SpaK is a surface presentation of antigens protein from Salmonella typhimurium. The site addressed here, with a nanobody as the binder, spanned helices, loops and short stretches of strand, and mixed hydrophobic side chains with polar and charged ones.

Target sequence: MQHLDIAELVRSALEVSGCDPSLIGGIDSHSTIVLDLFALPSICISVKDDDVWIWAQLGADSMVVLQQRAYEILMTIMEGCHFARGGQLLLGEQNGELTLKALVHPDFLSDGEKFSTALNGFYNYLEVFSRSLMR

Starting nanobody: EVQLVESGGGLVQPGGSLRLSCAASGFTFSDYFMGWFRQAPGQEREFVALIALQGVGTDYSDSAKGRFTISRDNAKNTVYLQMNSLKPEDTGVYFCAATRSIIGLRSVSGWAYWGQGTQVTVSS

Residues are numbered sequentially along each chain, not by an antibody scheme. In the starting design, the nanobody's CDR3 lay along target residues L14 to L23 and also reached target L37, E113, S116, N120 and Y123, while CDR1 and CDR2 met target F38, Y123, E127 and R131. All structures, and every gain, loss or neutral effect, were computed rather than measured. Each mutant was made from the best design so far, called the working design, and compared with it.

## Mutant 1: I102P

I102P replaced a CDR3 isoleucine that rested against target L37 and Y123. Binding with I102P was predicted to worsen sharply, and no reliable complex emerged. Proline probably gave up hydrophobic contact while also constraining the loop's backbone.

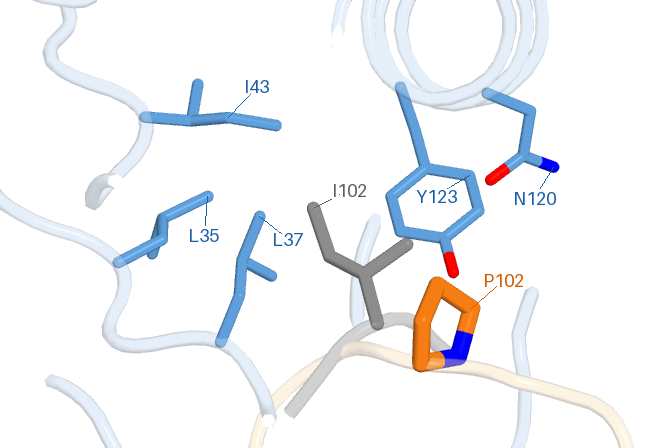
I102P is shown near target L37 and Y123, with the old side chain in gray, the new one in orange and target residues in blue. Throughout, dashed lines are the polar contacts of just the one model drawn; the text goes by what most predictions agree on, which may be fewer bonds.

## Mutant 2: T99Y

T99Y changed a CDR3 threonine that hydrogen-bonded to the backbone of target S17. For binding to the target, it was computed to be highly detrimental. The nanobody's placement became uncertain, suggesting that tyrosine was too large to reproduce this close polar contact.

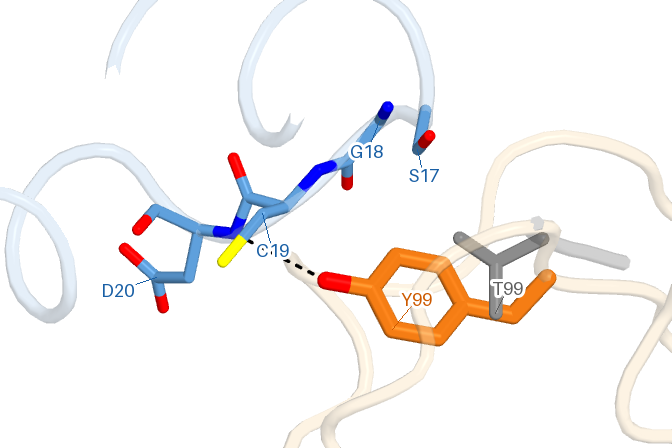
T99Y is shown beside target residues S17 to D20.

## Mutant 3: L53H

L53H altered a CDR2 leucine that only grazed target Y123 and N124. Against the working design, predicted binding was about equivalent, and leucine stayed. Histidine lay against target Y123 and hydrogen-bonded to N120 and N124, but those bonds may only have repaid the cost of taking polar groups out of water.

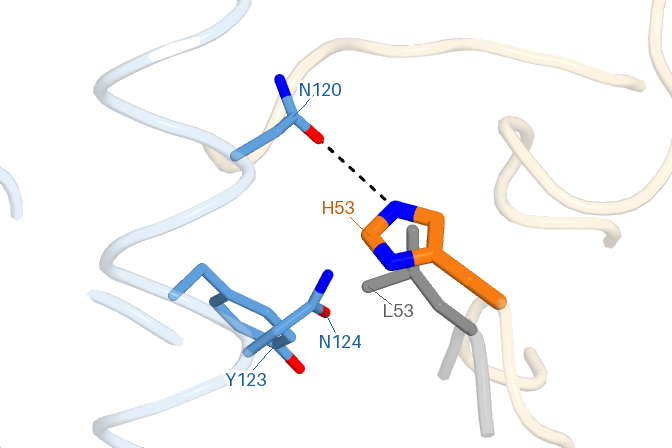
L53H is shown with target N120, Y123 and N124.

## Mutant 4: R100H

R100H replaced a CDR3 arginine that formed a salt bridge with target E113, hydrogen-bonded to S116 and leaned on S17, while its backbone bonded to target S17 and N120. Modelled binding with R100H worsened greatly, leaving no dependable pose. Histidine, shorter and mostly uncharged, probably could not maintain the side-chain links.

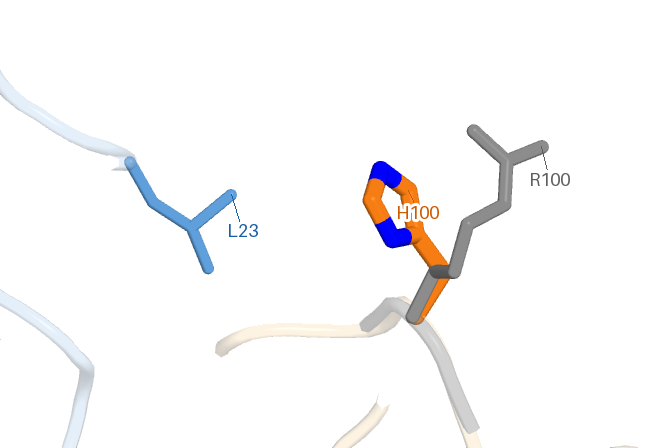
R100H is shown with target L23, the old binder laid onto the new pose.

## Mutant 5: G104L

G104L added a side chain to a CDR3 glycine that lightly touched target L23. For binding, it was predicted to be detrimental. Leucine merely brushed target D36. Some contacts appeared elsewhere, but binder V56, G57 and R100 lost their links to target R131, E127 and S116, respectively. The added bulk may have shifted how the nanobody sat.

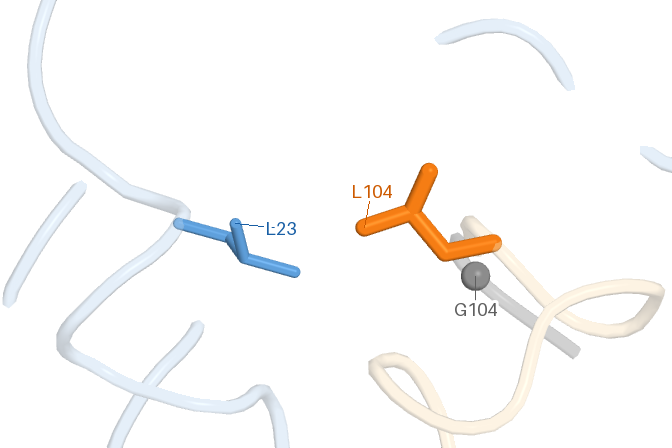
G104L is shown next to target L23.

## Mutant 6: A52S

A52S added a hydroxyl to a CDR2 alanine in marginal contact with target Y123 and E127. Compared with the working design, predicted binding was slightly stronger, and A52S was carried forward. Serine hydrogen-bonded to target E127, and binder S101 gained contact with target C19. A small donor likely suited the nearby carboxylate without crowding it.

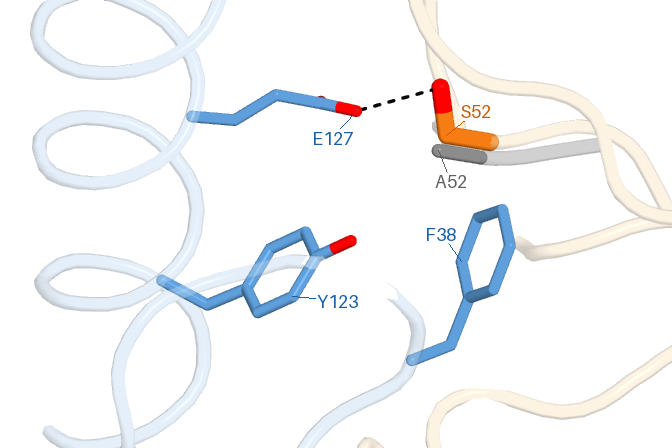
A52S is shown among target F38, Y123 and E127.

## Mutant 7: T58S

T58S trimmed a CDR2 threonine that had no consistent target contact. Binding with T58S was predicted to hold, and threonine stayed. Serine only skimmed target F38. Gains elsewhere, including a hydrogen bond from binder Q54 to target N124, may have been offset by losses such as the packing of binder S109 against target D20 and L23.

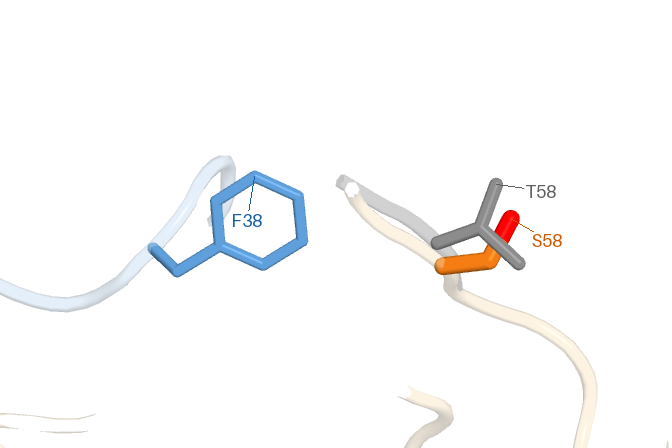
T58S is shown with target F38.

## Mutant 8: I103W

I103W enlarged a CDR3 isoleucine nestled against target L14 and C19. For binding to the target, it was modelled as severely detrimental, with no trustworthy arrangement of the pair. Tryptophan is also hydrophobic, so the likely problem was fitting its broad, rigid ring into the available space.

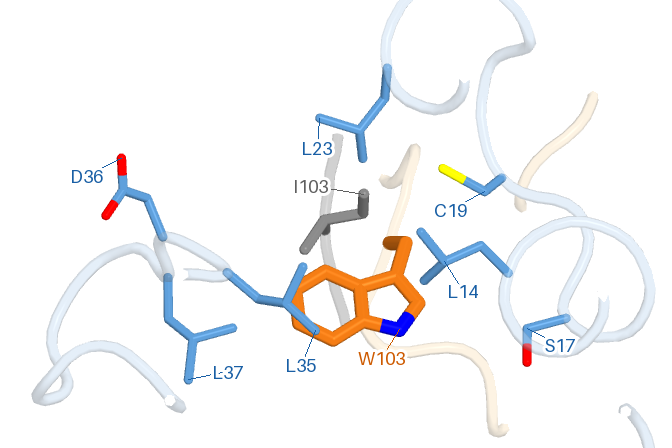
I103W is shown among target L14, C19, L23 and L37.

## Mutant 9: D59T

D59T removed the charge from a CDR2 residue lying against target F38. Relative to the working design, computed binding was about equivalent, and aspartate was retained. Threonine kept that contact and hydrogen-bonded to target R131, while binder F47 and I102 gained packing. The contacts did not explain why no benefit followed.

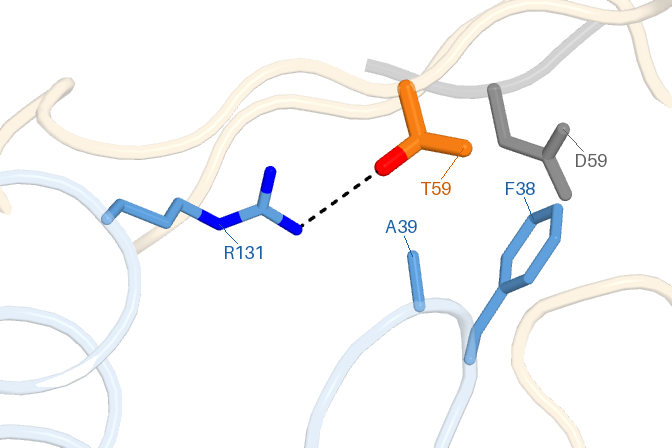
D59T is shown near target F38, A39 and R131.

## Mutant 10: S109Y

S109Y replaced a CDR3 serine that touched target D20 and L23 and shared a backbone hydrogen bond with D20. Binding with S109Y was predicted to improve, and it joined the working design. Tyrosine kept the same partners and the backbone bond. No new contact accounted for the gain, though the ring may have covered the same patch more fully.

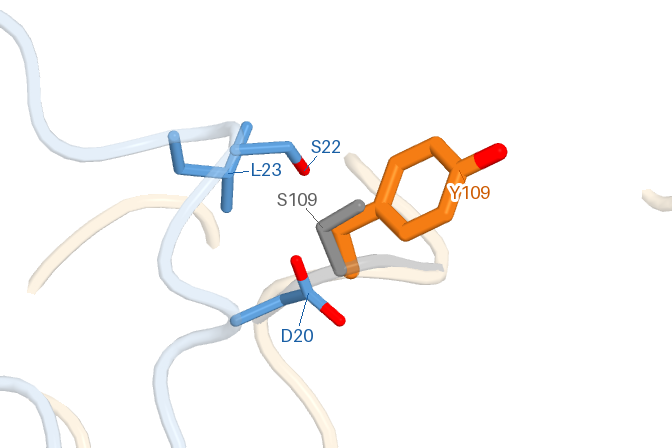
S109Y is shown beside target D20, S22 and L23.

## Mutant 11: L53F

L53F changed the CDR2 leucine that by then only grazed target N124. For binding, it was computed to be beneficial, and it was kept. Phenylalanine settled against target N120, Y123 and N124. Since histidine had been neutral here in an earlier background, a larger nonpolar ring seemed to suit this helical surface better than a polar one.

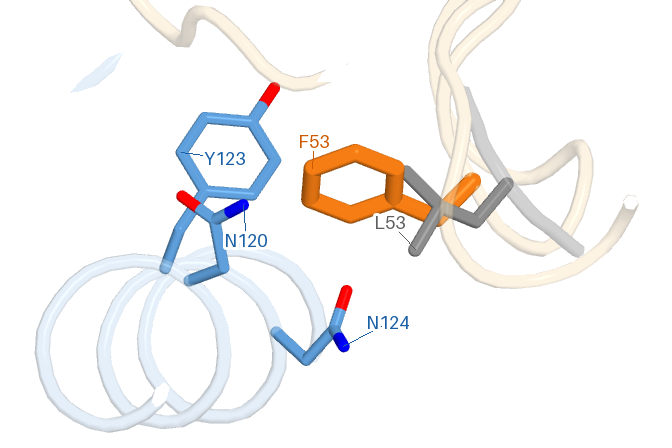
L53F is shown with target N120, Y123 and N124.

## Mutant 12: R100Q

R100Q replaced the CDR3 arginine, which now bonded to the backbone of target V16 as well as engaging S17, E113, S116 and N120. Against the working design, predicted binding was far weaker, and the complex could not be placed reliably. Glutamine can donate hydrogen bonds, but probably lacked the reach and charge to pair with target E113.

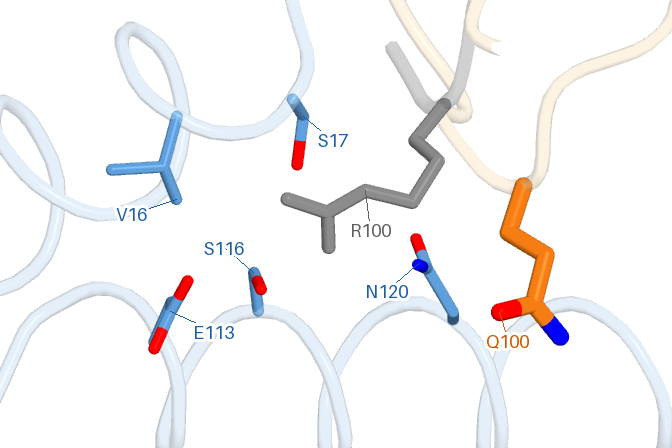
R100Q is shown with target V16, S17, E113, S116 and N120.

## Mutant 13: T58R

T58R put a long, positive side chain on a CDR2 position that now brushed target F38. Modelled binding with T58R held, and it was not adopted. Arginine found no lasting partner, although binder D59 gained a salt bridge with target R131 and binder R106 met target F38. Together with T58S, this suggested a peripheral position.

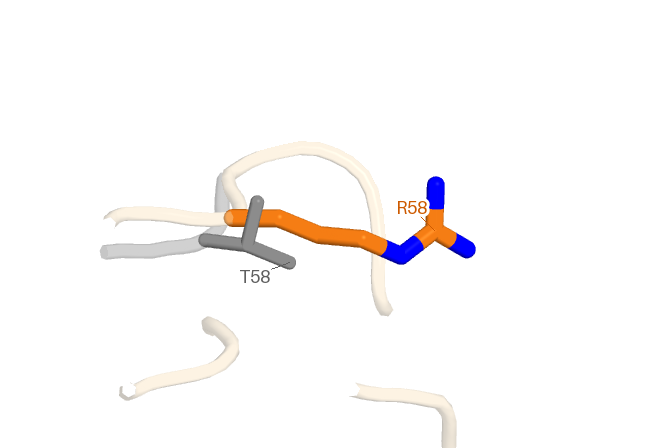
T58R is shown with no target residue close enough to draw.

## Mutant 14: R100N

R100N put a short amide in place of the CDR3 arginine that linked target V16 and S17 with E113, S116 and N120. For binding to the target, it was predicted to be highly detrimental, and no convincing pose remained. As with histidine and glutamine, the likely cause was lost length and charge, which these mutants did not separate.

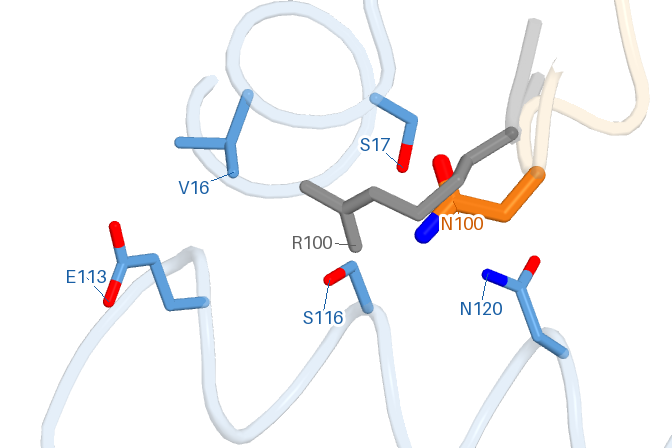
R100N is shown among target V16, S17, E113, S116 and N120.

## Mutant 15: I102N

I102N exchanged the CDR3 isoleucine against target L37 and Y123 for a polar residue of similar size. Compared with the working design, computed binding was far weaker, with no well-defined complex. Asparagine lacks proline's backbone constraint, so the two results together pointed to a need for well-fitted hydrophobic packing here.

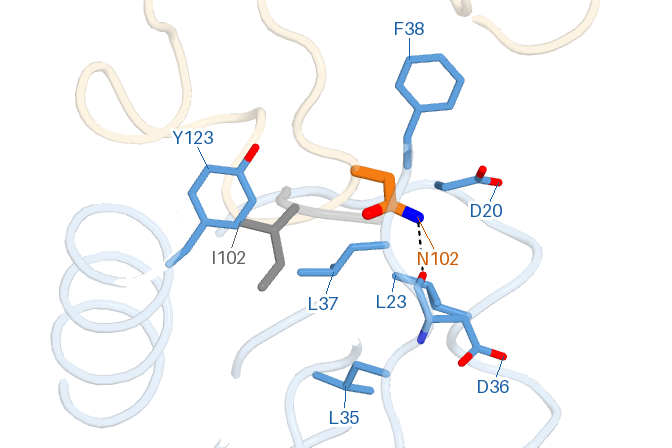
I102N is shown with target L35, L37, F38 and Y123.

## Mutant 16: D31L

D31L made a hydrophobic residue of a CDR1 aspartate that had no persistent target contact. Binding with D31L was predicted to worsen. Leucine found no partner either, while binder F53 lost contact with target N120 and binder R106 gained it with target F38. The effect was probably indirect, perhaps through the positioning of neighboring loops.

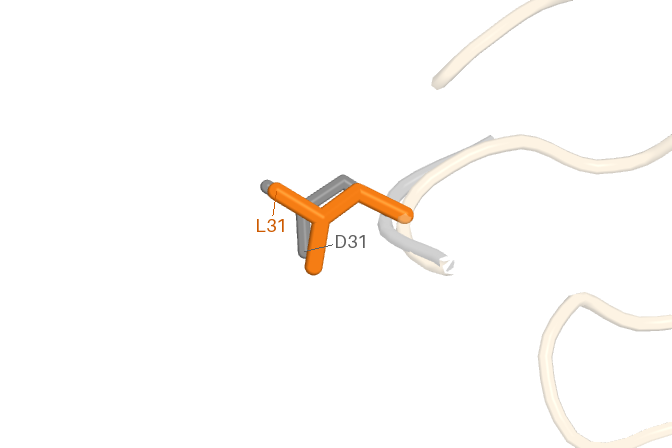
D31L is shown without target residues, none being near enough to draw.

## Mutant 17: S107Y

S107Y enlarged a CDR3 serine that sat against target L23. For binding, it was modelled as strongly detrimental. Tyrosine made no steady contact, and despite gains elsewhere, binder F53, R100 and S101 lost their links to target Y123, S116 and C19, respectively. The ring may not have fitted where serine did, forcing an adjustment that spread across the interface.

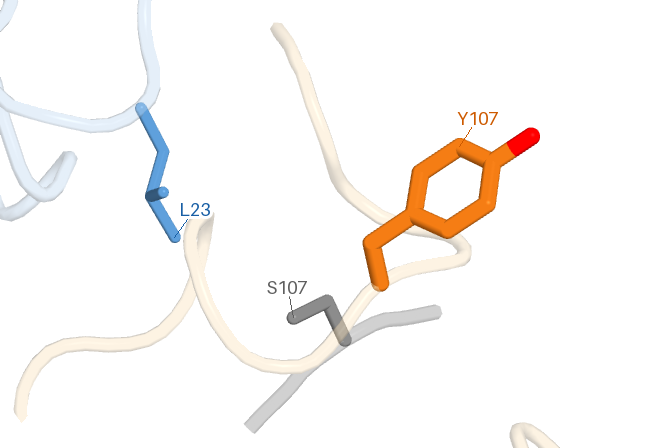
S107Y is shown near target L23.

## Mutant 18: G57E

G57E added an acidic side chain to a CDR2 glycine whose backbone hydrogen-bonded to target E127. Against the working design, predicted binding was stronger, and G57E was carried forward. Glutamate kept the backbone bond and lay against target F38, L40 and E127. Binder S52 gained contact with target Y123, while binder F53 lost it with target N124. The added packing apparently outweighed repulsion from the like charge of target E127.

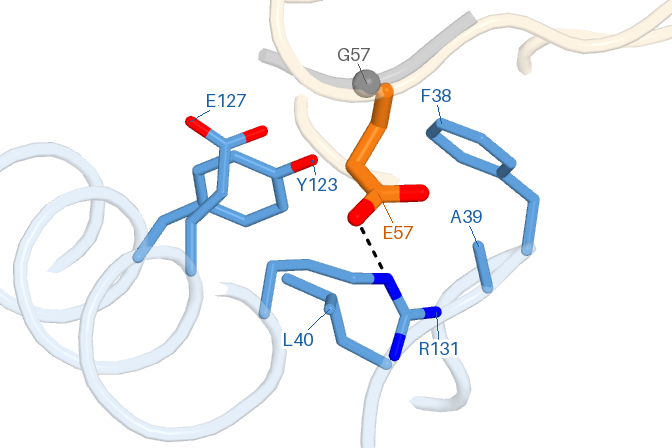
G57E is shown among target F38, L40, E127 and R131.

## Mutant 19: E57D

E57D shortened the CDR2 glutamate that touched target F38, L40 and E127. Binding with E57D was predicted to hold, so glutamate stayed. Aspartate remained near the charge of target E127 and kept the backbone bond and the F38 contact. It traded packing against target L40 and E127 for A39 and R131, forming a salt bridge with the latter, in what seemed an even exchange.

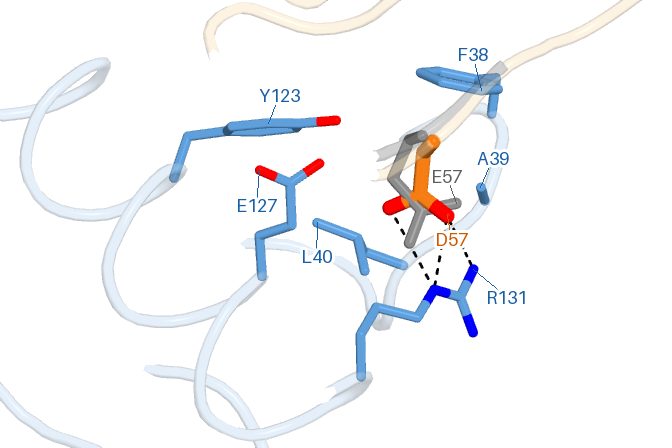
E57D is shown with target F38, A39, L40, E127 and R131.

## The resulting design

The best design carried A52S+L53F+G57E+S109Y. It was predicted to bind far better than the start, and its interface was modelled with confidence.

Final nanobody: EVQLVESGGGLVQPGGSLRLSCAASGFTFSDYFMGWFRQAPGQEREFVALISFQGVETDYSDSAKGRFTISRDNAKNTVYLQMNSLKPEDTGVYFCAATRSIIGLRSVYGWAYWGQGTQVTVSS

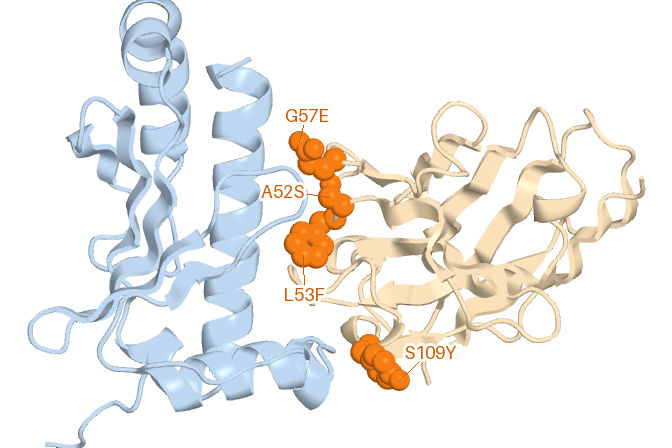
The whole final complex is shown with the target in pale blue, the binder in pale orange and the side chains that differ from the start as orange spheres.

## What SpaK wanted from a binder

The predictions favored an intact CDR3 core. Binder position 100 called for long, positive arginine, reaching target E113 and S116. Binder positions 102 and 103 did best with medium-sized hydrophobic side chains, the isoleucines against target L37 and Y123 and against L14 and C19, respectively. Beside them, the small, polar binder T99 bonded to the backbone of target S17. Positions 99 and 103 were each tested only with a bulky aromatic, so subtler changes remained unexplored.

The predicted gains lay around that core. They came from binder phenylalanine at 53 against target N120 and Y123, tyrosine at 109 over target D20 and L23 and, more modestly, a serine hydroxyl at 52 for target E127. At binder position 57, glutamate and aspartate served about equally well beside target F38. Binder positions 58 and 59 tolerated the substitutions tried without benefit.

The predictions argued against shortening and neutralizing binder R100, putting proline or a polar amide at 102, or adding large side chains at 99, 103, 104 or 107. They also disfavored leucine in place of binder D31, even though that residue made no steady contact. Extra hydrogen bonds or salt bridges often left predicted binding unchanged, and the clearer gains came from larger side chains at the edge of the interface that left the CDR3 core contacts in place.